Nanobody variants against an Enterobacteriaceae DUF3757 protein

A tyrosine on a helix, with aspartates and a lysine nearby, is the landmark of this site on a DUF3757 domain-containing protein from Enterobacteriaceae. The site also takes in a short strand and its flanking loop residues. Whenever a design is called stronger or weaker here, the verdict comes from a prediction, and the structures too are computed, not measured.

Target sequence: MWWSKTLILGSLAWLFSSSVFAGKVSCPPVLKEGNKTHRMNLVDVFVGPPEERASLLPDTDEKMVWTLKDSQDYAKKHNTSVFLVCQYKGTHKTATVKVPTTAQKCSAWYGDSKEELYASCE

Starting nanobody (VHH): EVQLVESGGGLVQPGGSLTLSCAASGSIDGIPWRAWYRQAPGKKRELVAGIFSGGSKSYADSVKGRFTISRDNAKNSVYLQMNSLRAEDTAVYYCAVDKYDPDIPVHWGQGTLVTVSS

Structure prediction before any mutation:
Amino acid sequence: MWWSKTLILGSLAWLFSSSVFAGKVSCPPVLKEGNKTHRMNLVDVFVGPPEERASLLPDTDEKMVWTLKDSQDYAKKHNTSVFLVCQYKGTHKTATVKVPTTAQKCSAWYGDSKEELYASCE
Amino acid sequence: EVQLVESGGGLVQPGGSLTLSCAASGSIDGIPWRAWYRQAPGKKRELVAGIFSGGSKSYADSVKGRFTISRDNAKNSVYLQMNSLRAEDTAVYYCAVDKYDPDIPVHWGQGTLVTVSS
Repeated sequence: MWWSKTLILGSLAWLFSSSVFAGKVSCPPVLKEGNKTHRMNLVDVFVGPPEERASLLPDTDEKMVWTLKDSQDYAKKHNTSVFLVCQYKGTHKTATVKVPTTAQKCSAWYGDSKEELYASCE
Repeated sequence: EVQLVESGGGLVQPGGSLTLSCAASGSIDGIPWRAWYRQAPGKKRELVAGIFSGGSKSYADSVKGRFTISRDNAKNSVYLQMNSLRAEDTAVYYCAVDKYDPDIPVHWGQGTLVTVSS
């Protein structure tokens, strides 16, 4: 095989290694499954392993905001983590994101359309 | 030593409602974790609902929207309102209090049986 092709593949790896984030994690807003794409339509914050399905309620009924102080203290005491779990329209597949111990808040919000749900913790 | 006494369990039909009460023998105000757990036959004990000292609440996903945890600090009490009951809610329900003190174990009540059956 020719040496020039190997060098081109090596250059692409640099784009992924430069990611820097200060404890912020996010749901993928869209999930691909074969030829289909699925928009996120529900998000939960779990305290402890997602299989135990212990969801944290938002701070209020009017905003999708979760203050994490108590849940992070609980997670530390029980040697577990807070998890952001993302659900998608038209599929049973989910995305599960471990929330960093330094995160203080999770939020979910709509973009320009009510079909554009986003969620992150920081 | 705080003692926890559950009450309000019983037999109810699917779709019915029950209110569980947990009375503490002493003050539970400010305690970091107050919760209801349940254990069905052949299953591990699982969290149903909890209140943190800061007022945040956590629910098992299977009961979210149907069950409501609340507290009354003046009465040293914790409540579980259970609506739209299903057969899979059949279990012994336990009140628990955790002080997050490594020398003090979680305090458990004796449990109250809830049976959801036609």

Numbering runs sequentially along each chain and follows no antibody scheme. At the start, the binder's W33 (CDR1), F52 (CDR2) and Y100 (CDR3) gather around that tyrosine, target Y74. In CDR2, K57 and Y59 pair backbone to backbone with target L57 and S55, while framework residues D61 and K64 form salt bridges with target R53 and D44. Each step is made on the best design so far, the template, and is judged against it.

Step 1. W33V/D101E is expected to reduce affinity. In the template, the indole of binder W33 lies against target Y74, while D101 in CDR3 only grazes target K77. The variant cannot be placed reliably, so its contacts are unknown. Valine may be too short to reach the tyrosine, but its effect cannot be separated from that of the longer acid.

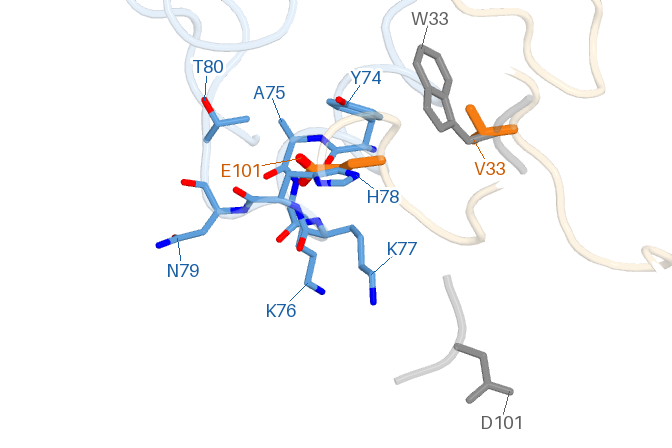
W33V/D101E laid onto the template's pose near target Y74 through T80, with old side chains gray, new ones orange and target residues blue. In every panel, a dashed line is a polar contact in that particular model; only those that persist from model to model count as bonds in the text.

Step 2. With W33Y/Y59T, computed binding goes up. The binder's new Y33 keeps an aromatic ring against target Y74. T59 retains the backbone pairing with target S55 but gives up the packing against target L57. Nearby, binder S56 gains hydrogen bonds and packing with target D70, while F52 loses target S71 and S58 loses its bond to the target S55 backbone. Either substitution could be behind the net gain, and both enter the template.

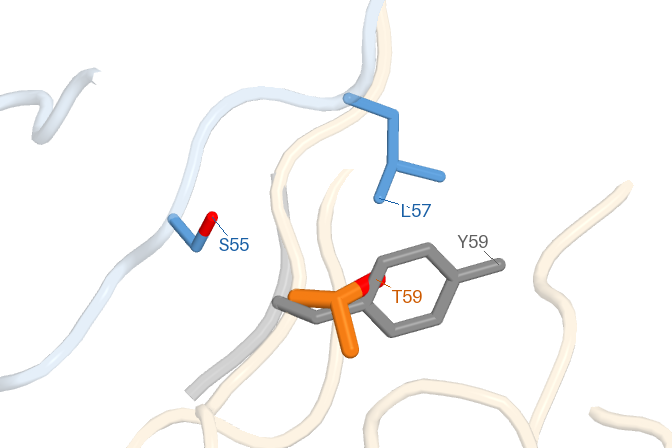
Y59T beside target S55 and L57.

Step 3. P32N is expected to enhance affinity. The CDR1 proline has no lasting contact with the target, whereas asparagine hydrogen-bonds to the backbone of target D70. CDR2 also resettles: F52 regains target S71, F52 and S58 both meet target L56, and S56 lets go of target D70. A new polar hold on the helix, together with the added packing, plausibly accounts for the gain. N32 is carried forward.

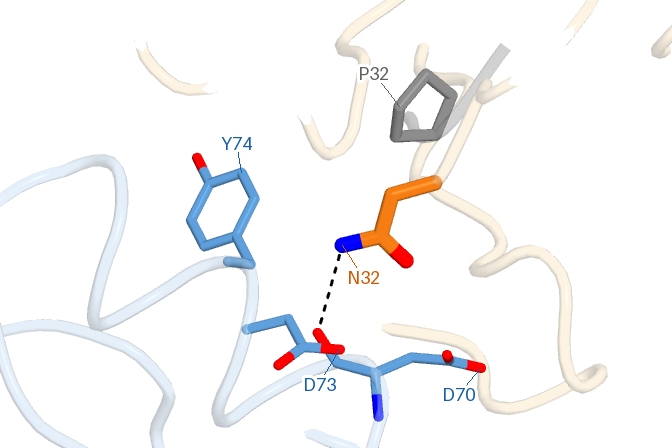
P32N with target D70, D73 and Y74.

Step 4. The S56A/D98T variant is expected to be a far weaker binder. Binder S56 only skims target L56, D59 and T67, but D98 in CDR3 is closely engaged with the helix. It rests against target Y74 and K77, forms a salt bridge with that lysine and hydrogen-bonds to target H78. No dependable pose emerges for the variant. Losing the carboxylate is the likelier cause, although the pair does not isolate it.

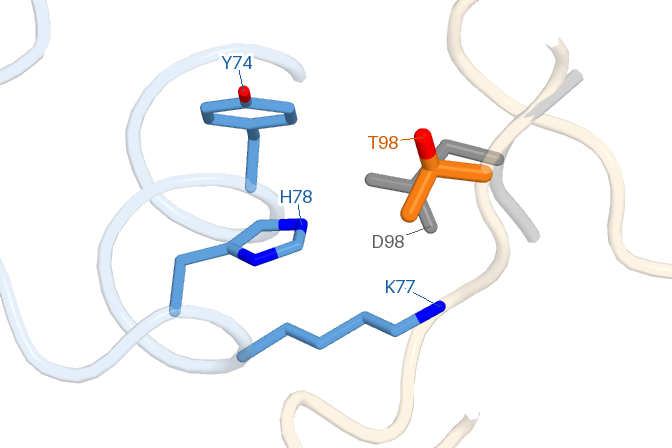
D98T superposed on the template's pose, with target Y74, K77 and H78.

Step 5. Computed binding goes down sharply with V106A. This CDR3 valine makes only glancing contact with target H78, yet the alanine variant has no convincing placement. The contacts do not explain so large a loss. Perhaps the valine supports the shape of CDR3 from within the nanobody.

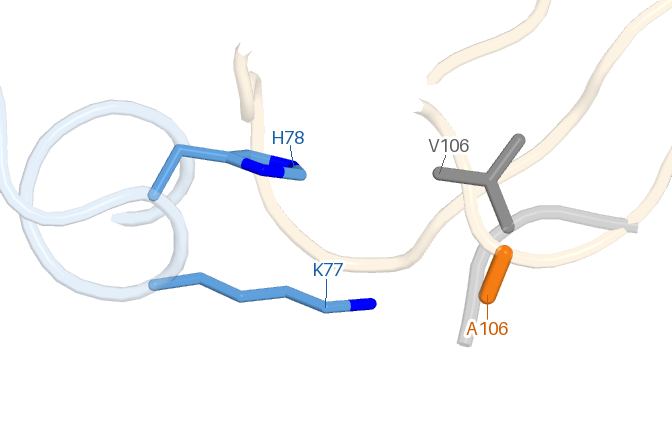
V106A laid onto the template's pose near target K77 and H78.

Step 6. S56L/K57W is expected to reduce affinity greatly. In the template, binder K57 pairs its backbone with target L57 and also leans on that residue, while S56 sits at the fringe of the contact. The variant's binding mode is uncertain. Two bulky neighbours may crowd a stretch where the backbones must approach closely, but either could be responsible alone.

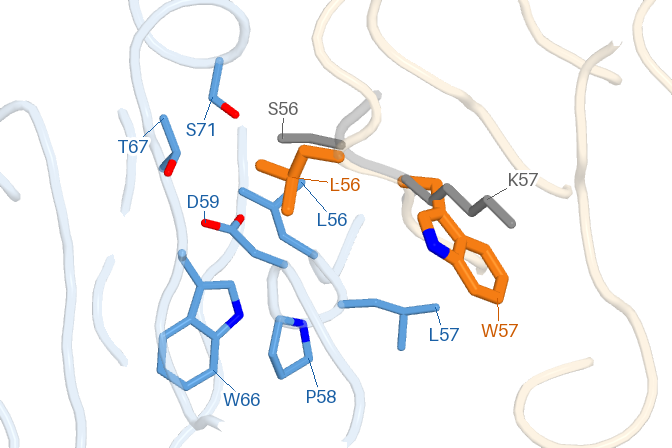
S56L/K57W among target L56, L57, P58, D59, W66, T67 and S71.

Step 7. S56N/T59Y leaves computed binding about the same. Binder N56 reaches target D59 with a hydrogen bond, and Y59 adds packing against target L57 while keeping the backbone pairing with target S55. However, binder K57 no longer rests on that leucine, so one contact may simply be replacing another. The template keeps S56 and T59.

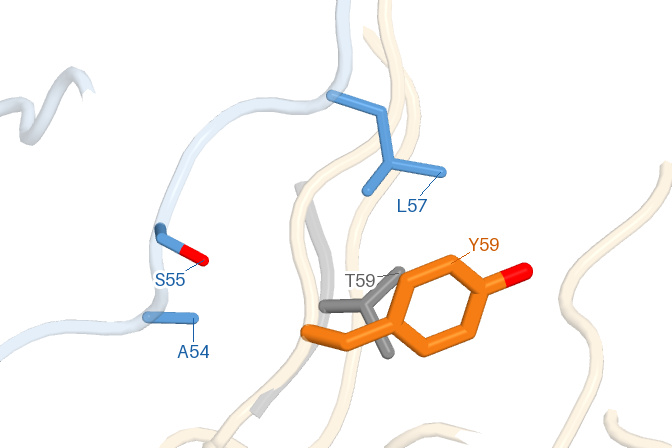
T59Y next to target A54, S55 and L57.

Step 8. F52N is expected to give a much weaker binder. The phenyl ring of this CDR2 residue spans both parts of the site, touching target L56 on the strand and D70, S71 and Y74 on the helix. With asparagine, the complex cannot be modelled with confidence. A small polar amide presumably cannot fill that space or cover the nonpolar faces of the leucine and tyrosine.

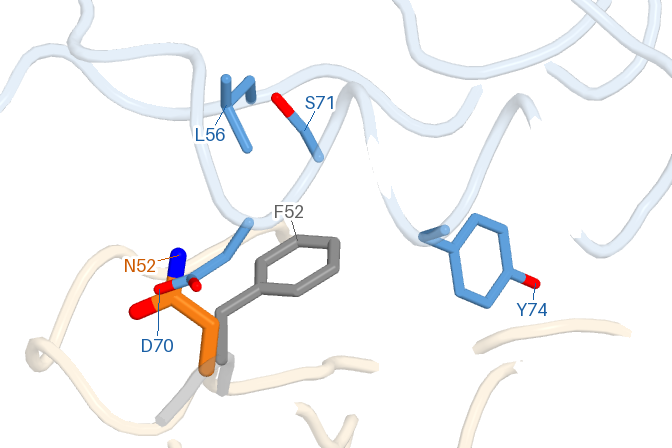
F52N overlaid on the template's pose, with target L56, D70, S71 and Y74.

Step 9. With K99N/Y100G in CDR3, computed binding goes down steeply. In the template, the backbone of K99 hydrogen-bonds to target K77, and Y100 bonds to target D70 while lying against D73. Afterwards, N99 has no persistent contact and G100 merely brushes target K77 and H78. The changes spread: binder N32 trades its bond to target D70 for packing on Y74, D98 stops packing against target K77, and D61 loses its backbone pairing with target R53. New backbone bonds from binder G55 and S56 to target D70 apparently do not compensate. Glycine may loosen the loop as well as removing a side chain, though K99N could share the blame.

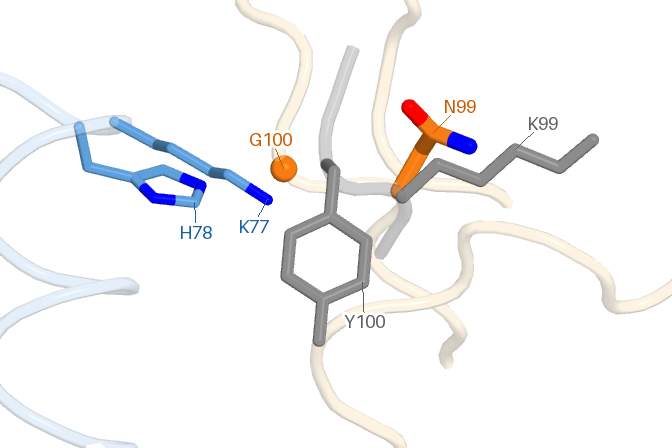
K99N/Y100G near target K77 and H78, with the old binder laid onto the new pose.

Step 10. Y33V/D98Y is expected to reduce affinity severely. It removes both the binder's ring at 33, which lies on target Y74, and the charge that pairs with target K77, and no trustworthy pose results. Valine at 33 and the loss of D98 each featured in an earlier setback, which makes both suspect, but neither has been tested alone.

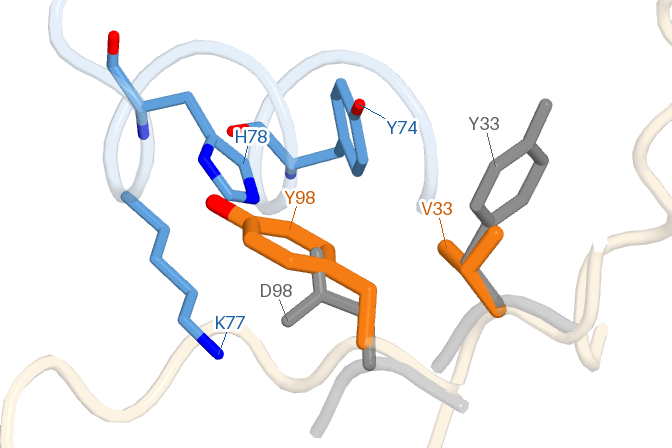
Y33V/D98Y placed on the template's pose beside target Y74, K77 and H78.

Step 11. S53G sends computed binding far down. Serine and glycine alike make only marginal contact with target D70 from this CDR2 position, so the effect looks indirect. Binder N32 loses its bond to the target D70 backbone, S58 comes away from target L56, and D98 from target Y74. The serine may help hold the loops in register, which a more flexible glycine would do less well.

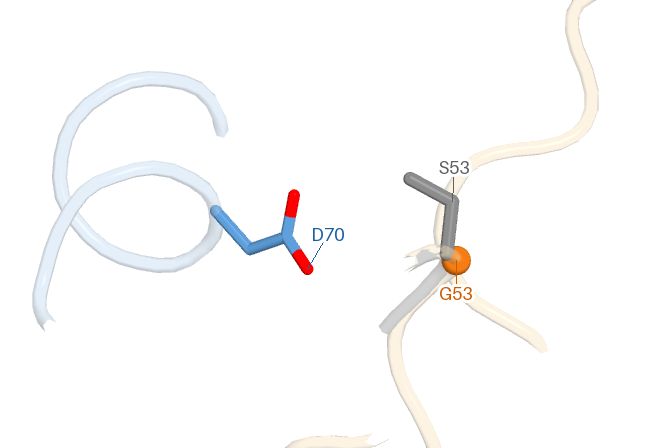
S53G and target D70.

Step 12. The Y33L variant is expected to be a stronger binder. Leucine sits against target Y74 as the tyrosine did, so this contact does not require an aromatic partner. Elsewhere, binder S58 exchanges its packing on target L56 for a hydrogen bond to the target S55 backbone. These contacts do not clearly explain the gain. Leucine may fit more snugly than the larger rings while offering reach that valine lacks. L33 joins the template.

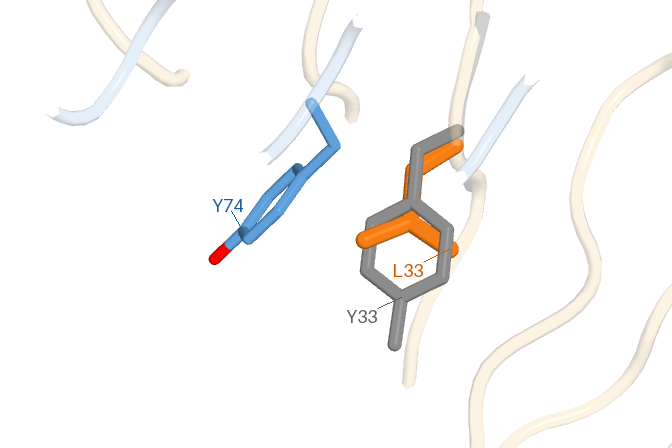
Y33L against target Y74.

Step 13. S58V/T59Y is expected to enhance affinity. Binder S58 offered a hydrogen bond to the target S55 backbone, and V58 instead nestles against target A54, S55 and L56. Y59 keeps its backbone pairing and covers target L57, this time with no loss of packing by binder K57. Valine favors an extended backbone and brings nonpolar surface, which should suit this strand. Since T59Y brought no net gain alongside S56N, valine is a plausible contributor, but it is not tested alone. Both substitutions are kept.

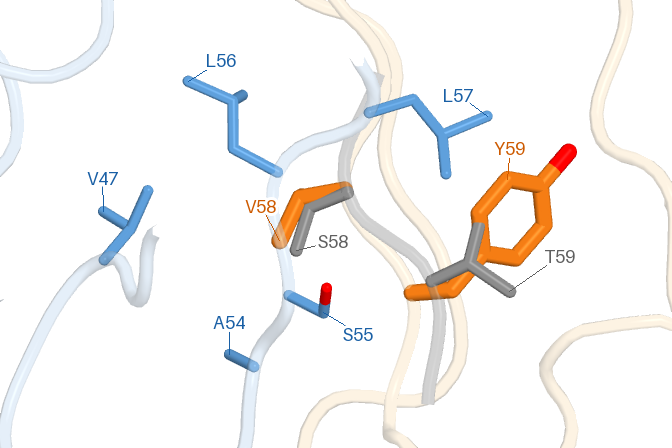
S58V/T59Y with target V47, A54, S55, L56 and L57.

Step 14. Computed binding goes down heavily for N32Y/D98G. In the template, binder N32 holds the backbone of target D70, and D98 engages target Y74, K77 and H78 farther along the helix. The variant has no reliable pose. Replacing one short polar side chain with a bulky ring and deleting the other probably undoes both holds, though their shares in the loss are unknown.

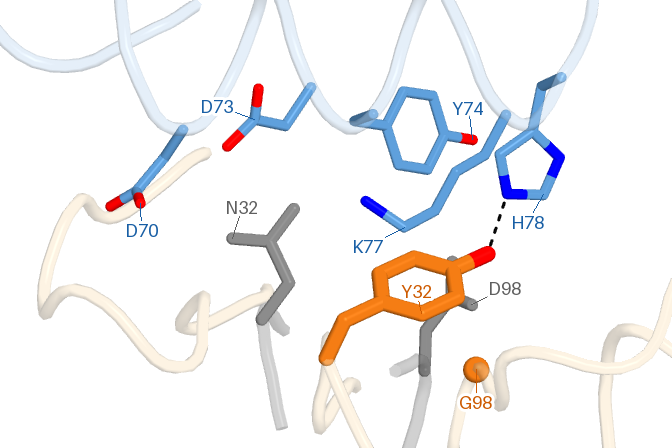
N32Y/D98G alongside target D70, D73, Y74, K77 and H78.

Step 15. D29S/R34K is expected to leave affinity essentially unchanged. Neither CDR1 position keeps up any contact with the target, before or after. Removing one charge and swapping one base for another seem to matter little at positions that do not engage it. The template stays as it is.

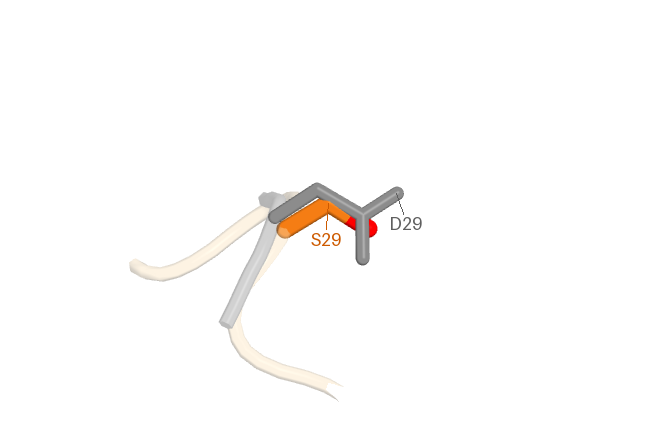
D29S, with no target residue close enough to be drawn.

Step 16. F52W/V106L is expected to make a weaker binder. Binder W52 still touches target D70, S71 and Y74, but meets target V47 in place of L56. L106, like the valine before it, scarcely reaches target H78. The larger indole may sit less comfortably between helix and strand. However, step 5 shows that position 106 can matter with little direct contact, so the leucine cannot be cleared. Neither substitution is kept.

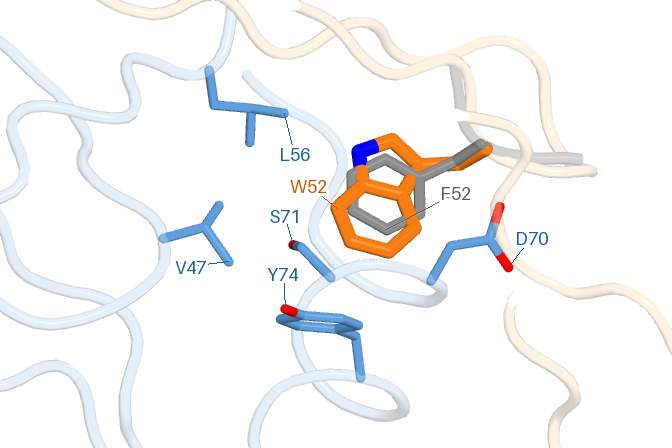
F52W among target V47, L56, D70, S71 and Y74.

Step 17. F52S is expected to reduce affinity drastically. Serine has little with which to replace the ring's contacts to target L56, D70, S71 and Y74, and the variant finds no well-defined position on the target. Together with F52N, this single substitution argues that the space between helix and strand calls for nonpolar bulk.

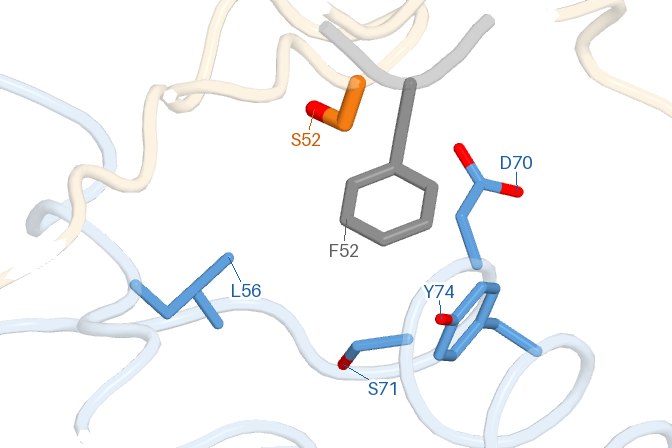
F52S laid onto the template's pose, with target L56, D70, S71 and Y74.

Step 18. With Y100K, computed binding holds roughly level. The binder's tyrosine hydrogen-bonds to target D70 and lies against D73. Lysine gives up that bond, keeps the packing and forms a salt bridge with target D73. It also comes close to the like charge of target K69, and binder D98 slips off target Y74. The gains and losses appear to cancel, and the template retains Y100.

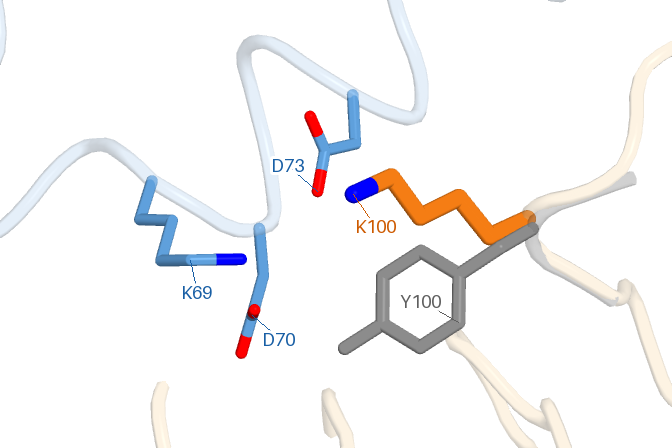
Y100K near target K69, D70 and D73.

The best design overall is the template from step 13, which is expected to be a far stronger binder than the start and has a confidently predicted interface. It differs from the start by P32N/W33L/S58V, position 59 having returned to tyrosine.

Final sequence: EVQLVESGGGLVQPGGSLTLSCAASGSIDGINLRAWYRQAPGKKRELVAGIFSGGSKVYADSVKGRFTISRDNAKNSVYLQMNSLRAEDTAVYYCAVDKYDPDIPVHWGQGTLVTVSS

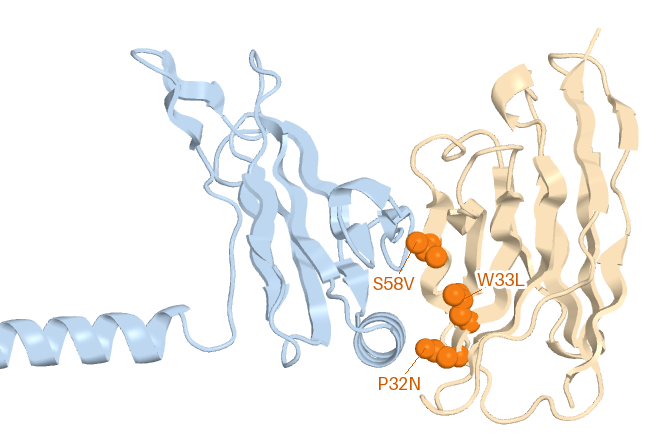
The whole final complex, with the target pale blue, the binder pale orange and the side chains that differ from the start as orange spheres.

The predictions favor a binder that holds the target's helix and strand together, with a phenylalanine at 52 bridging them. On the helix, they favor leucine at 33 against target Y74, asparagine at 32 bonded to the target D70 backbone, and aspartate at 98 facing target K77 and H78. The binder's backbone adds hydrogen bonds from G54 to target D70 and from K99, D101 and I104 to target K77. Binder position 100 accepts tyrosine or lysine, both long enough to lie against target D73.

Along the strand, the predictions favor backbone pairing through binder K57 and Y59, with valine at 58 and tyrosine at 59 covering target A54 through L57. Framework D61 and K64 supply the charges that complement target R53 and D44.

The clearest things to avoid in the binder are a small polar residue at 52, glycine at 53 and alanine at 106, each of which greatly lowers predicted affinity by itself. The last two show that a residue with almost no target contact is not necessarily free to change. On the less direct evidence of paired substitutions, the predictions also disfavor replacing D98, valine at 33, tyrosine at 32, bulky residues at both 56 and 57, and the combinations K99N/Y100G and F52W/V106L.